Scientist: The target is transcription elongation factor GreA from Fibrobacterota: MKHMISKEGFEKFKAEWEQLKYVERPAMINQVQAAAAEGDRSENAAYTYGRMRVREIDRRLRELDRILDGAQIIETKPTEDGSIRFGARVRLLDKRTKREKQYSIVGEKEIDPLQGRISLKSPIGTALVGKKQGETVQVEAPRGTITYEILEVRYE

The starting design is an 87-residue minibinder: SLEGLSREELYREVLREMEEAVRALREEARRKGVHTESLERFLRLAEELVRRFREEGPKLSKEERERAREEFLYMMWEFAAGGGLAD

This is the structural model for those sequences.
């Protein structure tokens, strides 16, 4: 199943895939082979660590393969009506605390709420999709509900 | 309500609430099988904030303790509401 991703996000995952595939994995395989050549030291720390690391790399490579294979790169422009969709950057006012918050609407594989990156399917994203500057939305999540006013919607 | 608590009682209740929030998030992540770098970074930050409150909280006024509580719980809410437990 395809998933939306920004061009920047796709390139980041691809660079990670290339680093693991062509640099880190071959280097670790060489280390494992060198550790194994030390005779009956298959239980030594270097051999054990190296094998563990290769398994971790292979697990990550499989994950990256799924991400890259299923990616639909989305380039965005402002909507004609100003509504929020994938790729929007929004500035919000928390109506209770009067604090402002900024979010970028990104793909599911790019979610990082600490850096303000949220998906369309998140509670915040779902409440914002289709809304415009000046509108008020309520966001319900397990720990409570927050009311936001949409101060600004931008696209890059 | 935390209104009416002594300064010391408020400190203890806020700390307990913060610790509970972190434990609950960990348990939910375990139940969902989520093991992302975003979650790991967030949990480390949350745990560091609990540690700092444990050390510095006794020095805070009641108002400062309540503010710290609100900020921490908002952060925990935001992580979940932003999709932090999505795989």
């Amino acid at each position: 199943m395809k998933h939306m991703i920004s061009k920047e996000g796709f390139e980041k995952f691809k660079a990670e895939w290339e680093q693991l595939k062509y640099v880190e994995r071959p280097a670790m395989i060489n280390q494992v082979q060198a550790a194994a050549a030390e005779g009956d030291r298959s239980e030594n720390a270097a051999y054990t660590y190296g094998r563990m690391r290769v398994r971790e790399i292979d697990r990550r490579l499989r994950e990256l393969d799924r991400i890259l294979d299923g990616a639909q790169i989305i380039e965005t422009k402002p909507t004609e009506d100003g509504s929020i969709r994938f790729g929007a950057r929004v500035r919000l006012l928390d109506k209770r605390t009067k604090r402002e918050k900024q979010y970028s609407i990104v793909g599911e594989k790019e979610i990082d709420p600490l850096q303000g990156r949220i998906s369309l399917k998140s509670p915040i994203g779902t409440a914002l999709v289709g809304k415009k500057q000046g509108e008020t939305v309520q966001v319900e999540a397990p720990r409570g509900t927050i009311t936001y006013e949409i101060l600004e919607v931008r696209y890059e | 309500s935390l209104e009416g608590l002594s300064r010391e009682e408020l400190y203890r209740e806020v700390l307990r609430e913060m610790e509970e929030a972190v434990r609950a998030l960990r348990e939910e992540a375990r139940r969902k099988g989520v093991h992302t770098e975003s979650l790991e970074r967030f949990l480390r930050l949350a745990e560091e904030l609990v540690r700092r409150f444990r050390e510095e909280g006794p020095k805070l006024s009641k108002e400062e303790r309540e503010r710290a509580r609100e900020e921490f719980l908002y952060m925990m809410w935001e992580f979940a509401a932003g999709g932090g437990l999505a795989d």

How does it sit?

Colleague: The structures and binding effects discussed here are all computed, not measured. Binder helix 2 puts Phe42 and Leu45 against the target's Leu114 and pairs Arg41 with its Asp112. On helix 3, Glu71 and Glu78 form salt bridges with the target's Arg99 and Lys101, while Tyr74, Trp77, Phe79 and Ala81 cover nonpolar patches. Any residue I number above 87 belongs to the target.

Scientist: The first step is E70Q, on helix 3. Does it compromise recognition?

Colleague: Yes, predicted recognition is worse. Glu70 only grazes the target's Arg96, and Gln70 grazes Arg143 instead. The binder shifts, losing Tyr74's hydrogen bond to Tyr148 and bringing its Arg67 near the like-charged Arg99. The acid may help orient it on this basic surface.

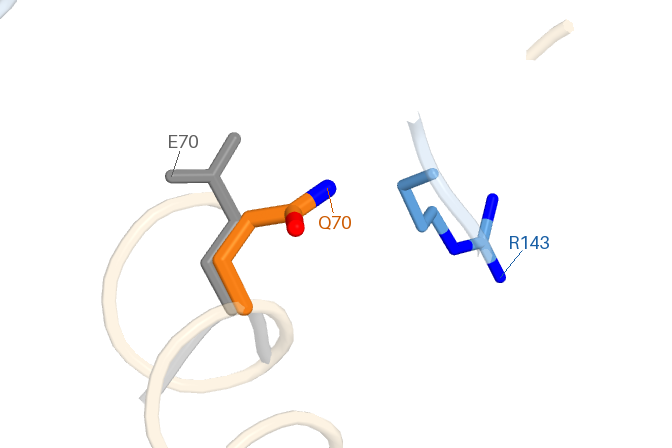
E70Q near target Arg143, with the old binder laid onto the new pose, the old side chain gray, the new one orange and target residues blue. Throughout, dashed lines are the polar contacts of just the one model drawn; only those that persist from model to model count as bonds in the text.

Scientist: Can E78R, on the same helix, be regarded as beneficial?

Colleague: No, it is predicted to be highly detrimental. Glu78 pairs with the target's Lys101 and hydrogen-bonds to Tyr103. With arginine, no reliable binding arrangement emerges, plausibly because attraction to Lys101 turns into repulsion.

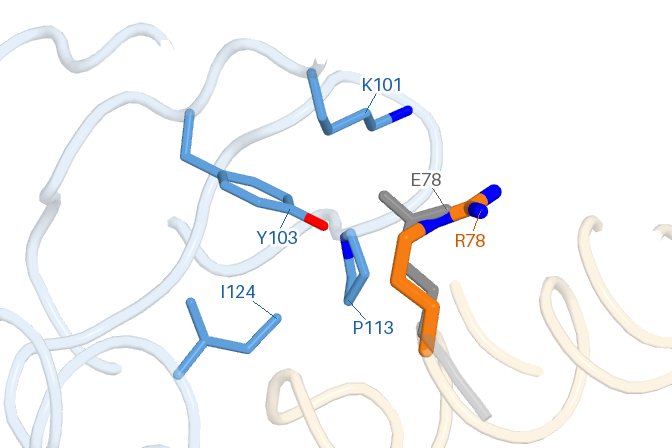
E78R laid onto the earlier design's pose, with target Lys101, Tyr103, Pro113 and Ile124.

Scientist: Rank Y74R, also on helix 3, against the incumbent, still our starting design.

Colleague: The variant appears stronger in the prediction and becomes the incumbent. Tyr74 lies against the target's Ile146 and hydrogen-bonds to Tyr148, whereas Arg74 forms a salt bridge with Asp94. Binder Ser38 also gains a hydrogen bond to Asp112. These gains seem to outweigh having the positive Arg96 nearby and losing the contacts of Phe42 with Leu114 and Glu78 with Tyr103.

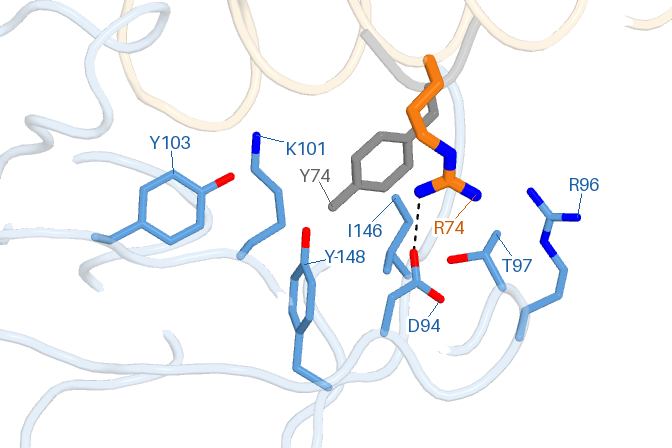
Y74R with target Asp94, Arg96, Ile146 and Tyr148.

Scientist: Could G84W, in the loop after helix 3, weaken the interaction?

Colleague: Yes, it likely weakens it greatly. Gly84 brushes the target's Ile111 and Pro113, but tryptophan finds no lasting contact. The loop may need glycine's flexibility or small size, though the contacts don't settle that.

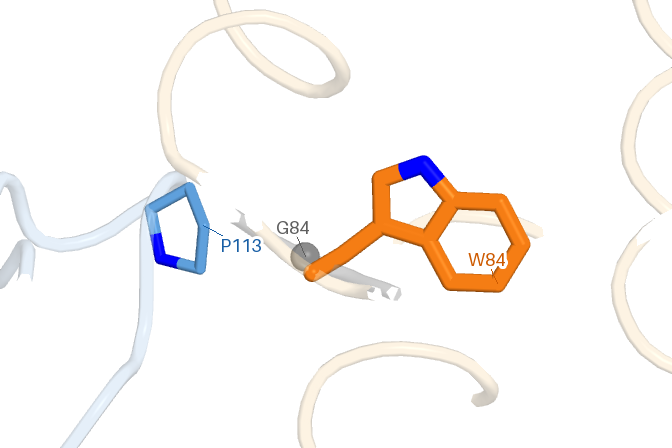
G84W near target Pro113.

Scientist: Is G82A, at the end of helix 3, a neutral change?

Colleague: No, it's predicted to be detrimental. Gly82 lies lightly against several target residues, including Pro113, Ile118 and Ile124. Alanine presses on Pro113, and Phe42 regains Leu114, but Trp77 loses its hydrogen bond to the Gly144 backbone. Even a methyl group may nudge the helix out of place here.

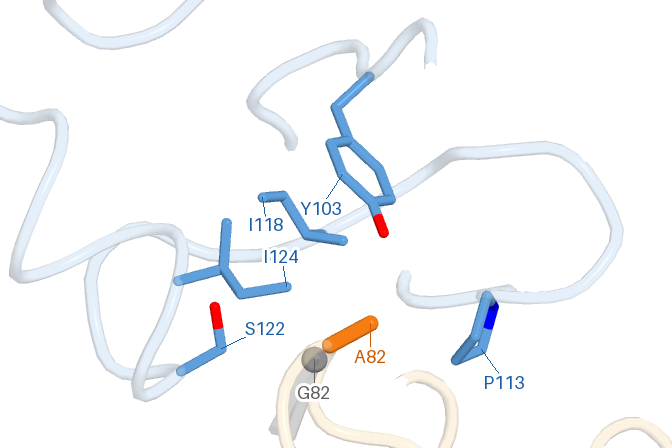
G82A among target Pro113, Ile118, Ser122 and Ile124.

Scientist: Is binding preserved with D87E, at the binder's C-terminus?

Colleague: Yes, predicted binding is essentially preserved. Either acid only skims the target's Glu108 and Lys109, so the extra length seems to matter little. The incumbent keeps Asp87.

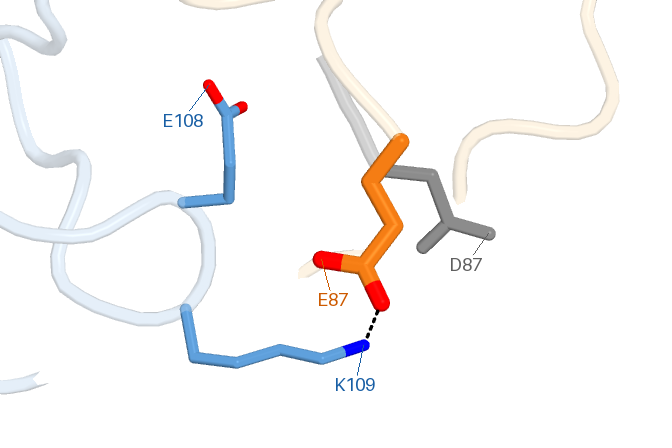
D87E near target Glu108 and Lys109.

Scientist: Does L45N, on helix 2, compromise recognition?

Colleague: Yes, severely, according to the prediction. Leu45 makes a hydrophobic contact with the target's Leu114, which the polar asparagine hardly reaches. Farther away, Arg74 gains a hydrogen bond to Tyr148, but Trp77 loses its hold on Arg143 and Gly144. The leucine pair probably helps seat the whole binder.

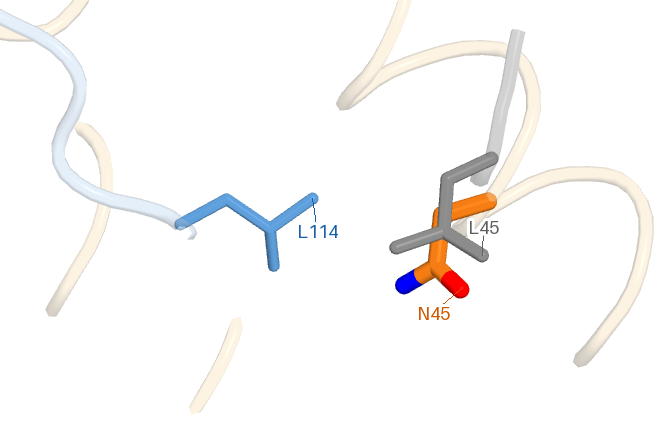
L45N beside target Leu114.

Scientist: Can A81W, on helix 3, be regarded as beneficial?

Colleague: No, it is expected to be very detrimental. Ala81 nestles against the target's Ile124, close enough for their backbones to hydrogen-bond. The tryptophan variant has no trustworthy placement, and I infer that so close an approach leaves no room for the ring.

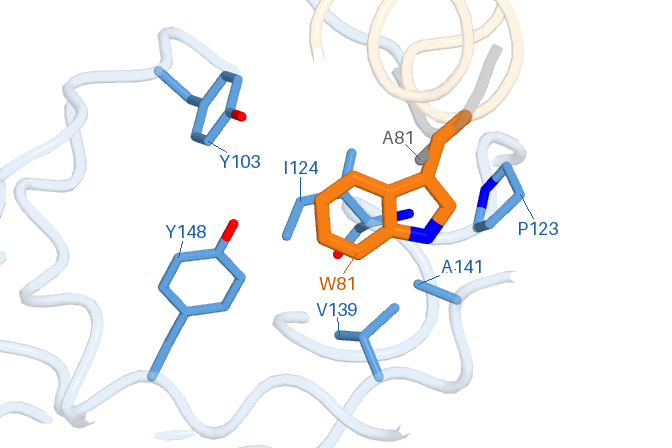
A81W with target Pro123, Ile124, Val139 and Ala141.

Scientist: Rank L45D against the incumbent: which binds more strongly?

Colleague: The incumbent, by a wide predicted margin. With aspartate replacing the leucine that meets the target's Leu114, the complex is no longer modelled convincingly. Together with asparagine, this suggests that short polar groups, charged or not, cannot stand in for that greasy contact.

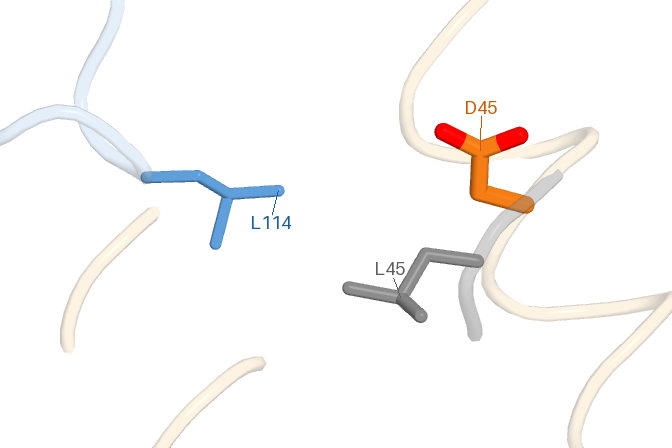
L45D with target Leu114.

Scientist: Could F79L, on helix 3, weaken the interaction?

Colleague: Yes, it likely weakens it a great deal. Both side chains rest on the target's Pro113, so the local contact alone doesn't explain it. Elsewhere, Ser38 trades its hydrogen bond with Asp112 for one with the Ile111 backbone, Trp77 loses its bond to Gly144, and Arg69 approaches the positive Arg143. Perhaps a flat aromatic ring on proline sets the helix's position better.

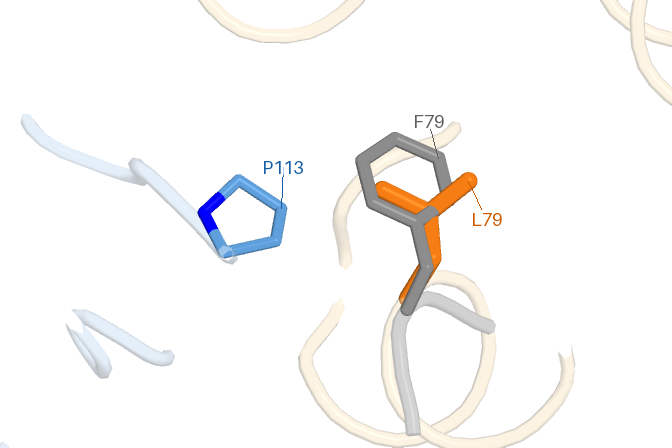
F79L against target Pro113.

Scientist: Is A81S neutral as far as binding goes?

Colleague: No, it's strongly detrimental in the prediction. Serine adds only a hydroxyl beside the target's Ile124, yet the binder's placement again becomes uncertain. Burying a polar group there is probably costly. Taken with tryptophan, this suggests the site wants something both small and nonpolar.

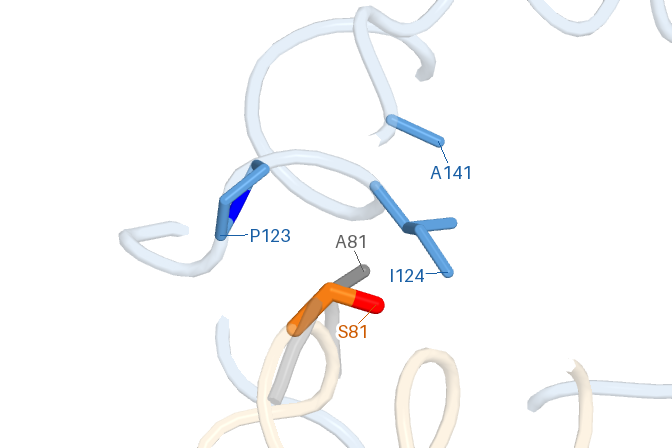
A81S with target Pro123, Ile124 and Ala141.

Scientist: Is binding preserved with W77H, in helix 3?

Colleague: No, predicted binding is sharply reduced. Trp77 spreads over the target's Val139, Ala141, Arg143, Gly144 and Ile146, and hydrogen-bonds to the Gly144 backbone. Histidine keeps Ala141, Arg143 and Ile146 but loses the rest, apparently with nothing to compensate.

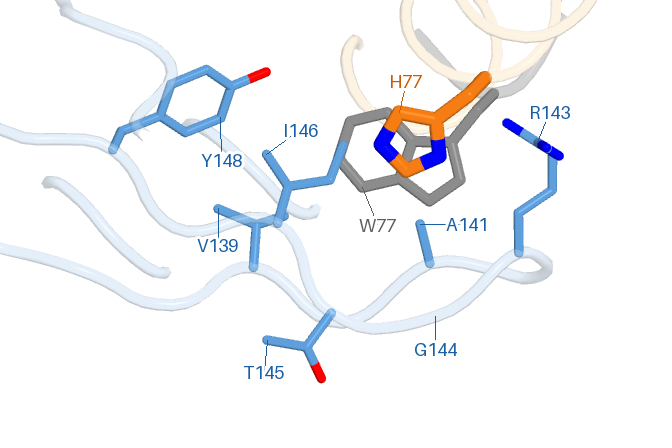
W77H with target Val139, Ala141, Arg143, Gly144 and Ile146.

Scientist: Does W77D compromise recognition?

Colleague: No, predicted recognition improves, and the incumbent now carries Y74R/W77D. Aspartate gives up Val139, Gly144 and Ile146, but lies against the target loop from Ala141 to Arg143, forming a salt bridge with Arg143 and a hydrogen bond to its backbone. Binder Leu73, Arg74 and Ala80 gain contacts with Arg143, Thr97 and Pro142, respectively. A smaller residue thus seems to pay off when it brings a complementary charge, which histidine does not.

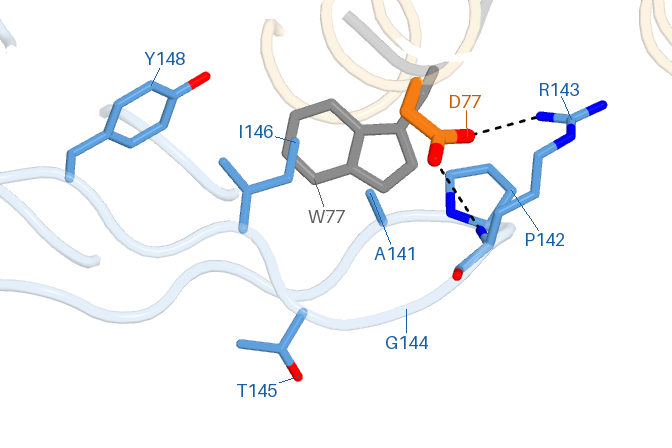
W77D with target Ala141, Pro142, Arg143 and Ile146.

Scientist: Can G83W, in the loop after helix 3, be regarded as beneficial?

Colleague: No, it is computed to be detrimental. Tryptophan firms up glycine's faint contacts with the target's Ile111 and Pro113, and binder Ala86 reaches Ala141. Those added contacts don't account for the decline; one possibility is strain in the loop.

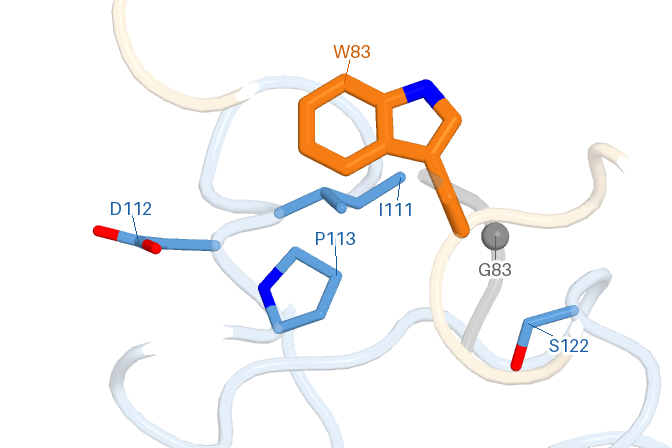
G83W with target Ile111, Asp112, Pro113 and Ser122.

Scientist: Rank E71T, on helix 3, against the incumbent.

Colleague: They look equivalent in the prediction. Glu71's salt bridge with the target's Arg99 dwindles to a glancing touch from threonine, so that pair seems to contribute little. The incumbent keeps Glu71.

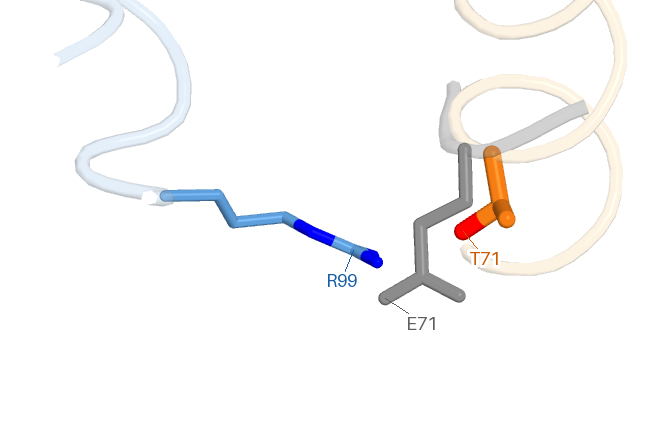
E71T beside target Arg99.

Scientist: Which design comes out best overall?

Colleague: Y74R/W77D, which is predicted to bind far better than the start, with a confidently modelled interface. Its sequence is: SLEGLSREELYREVLREMEEAVRALREEARRKGVHTESLERFLRLAEELVRRFREEGPKLSKEERERAREEFLRMMDEFAAGGGLAD

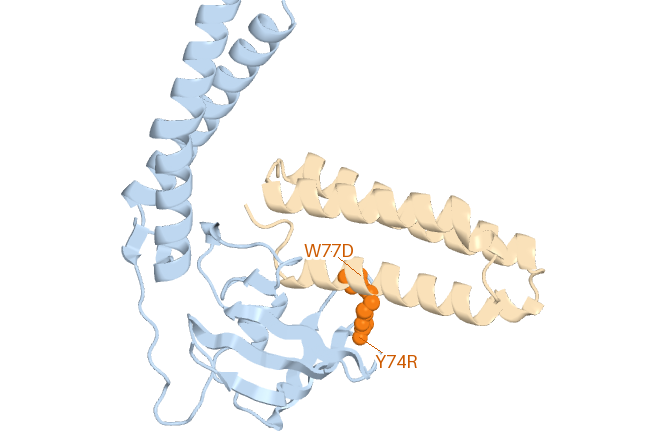
The whole final complex, with the target pale blue, the binder pale orange and the side chains that differ from the start as orange spheres.

Scientist: So what does this target want from a binder?

Colleague: The predictions favor matched charges along helix 3: arginine at 74 for the target's Asp94, aspartate at 77 for Arg143, and glutamate at 78 for Lys101. They also favor glutamate at 70, which pairs with Arg96 in the final complex. The nonpolar anchors are Leu45 against Leu114, aromatic Phe79 against Pro113, and little Ala81 against Ile124. Binder Ser38 and Arg41 both engage Asp112, although no substitution tests them. Positions 71 and 87 tolerate the changes tried.

The predictions argue against short polar residues at 45, histidine at 77, a positive charge at 78, leucine at 79, and either bulk or polarity at 81. They also favor keeping the glycines at 82 to 84, where each larger side chain tried lowers predicted binding, even when it adds contact.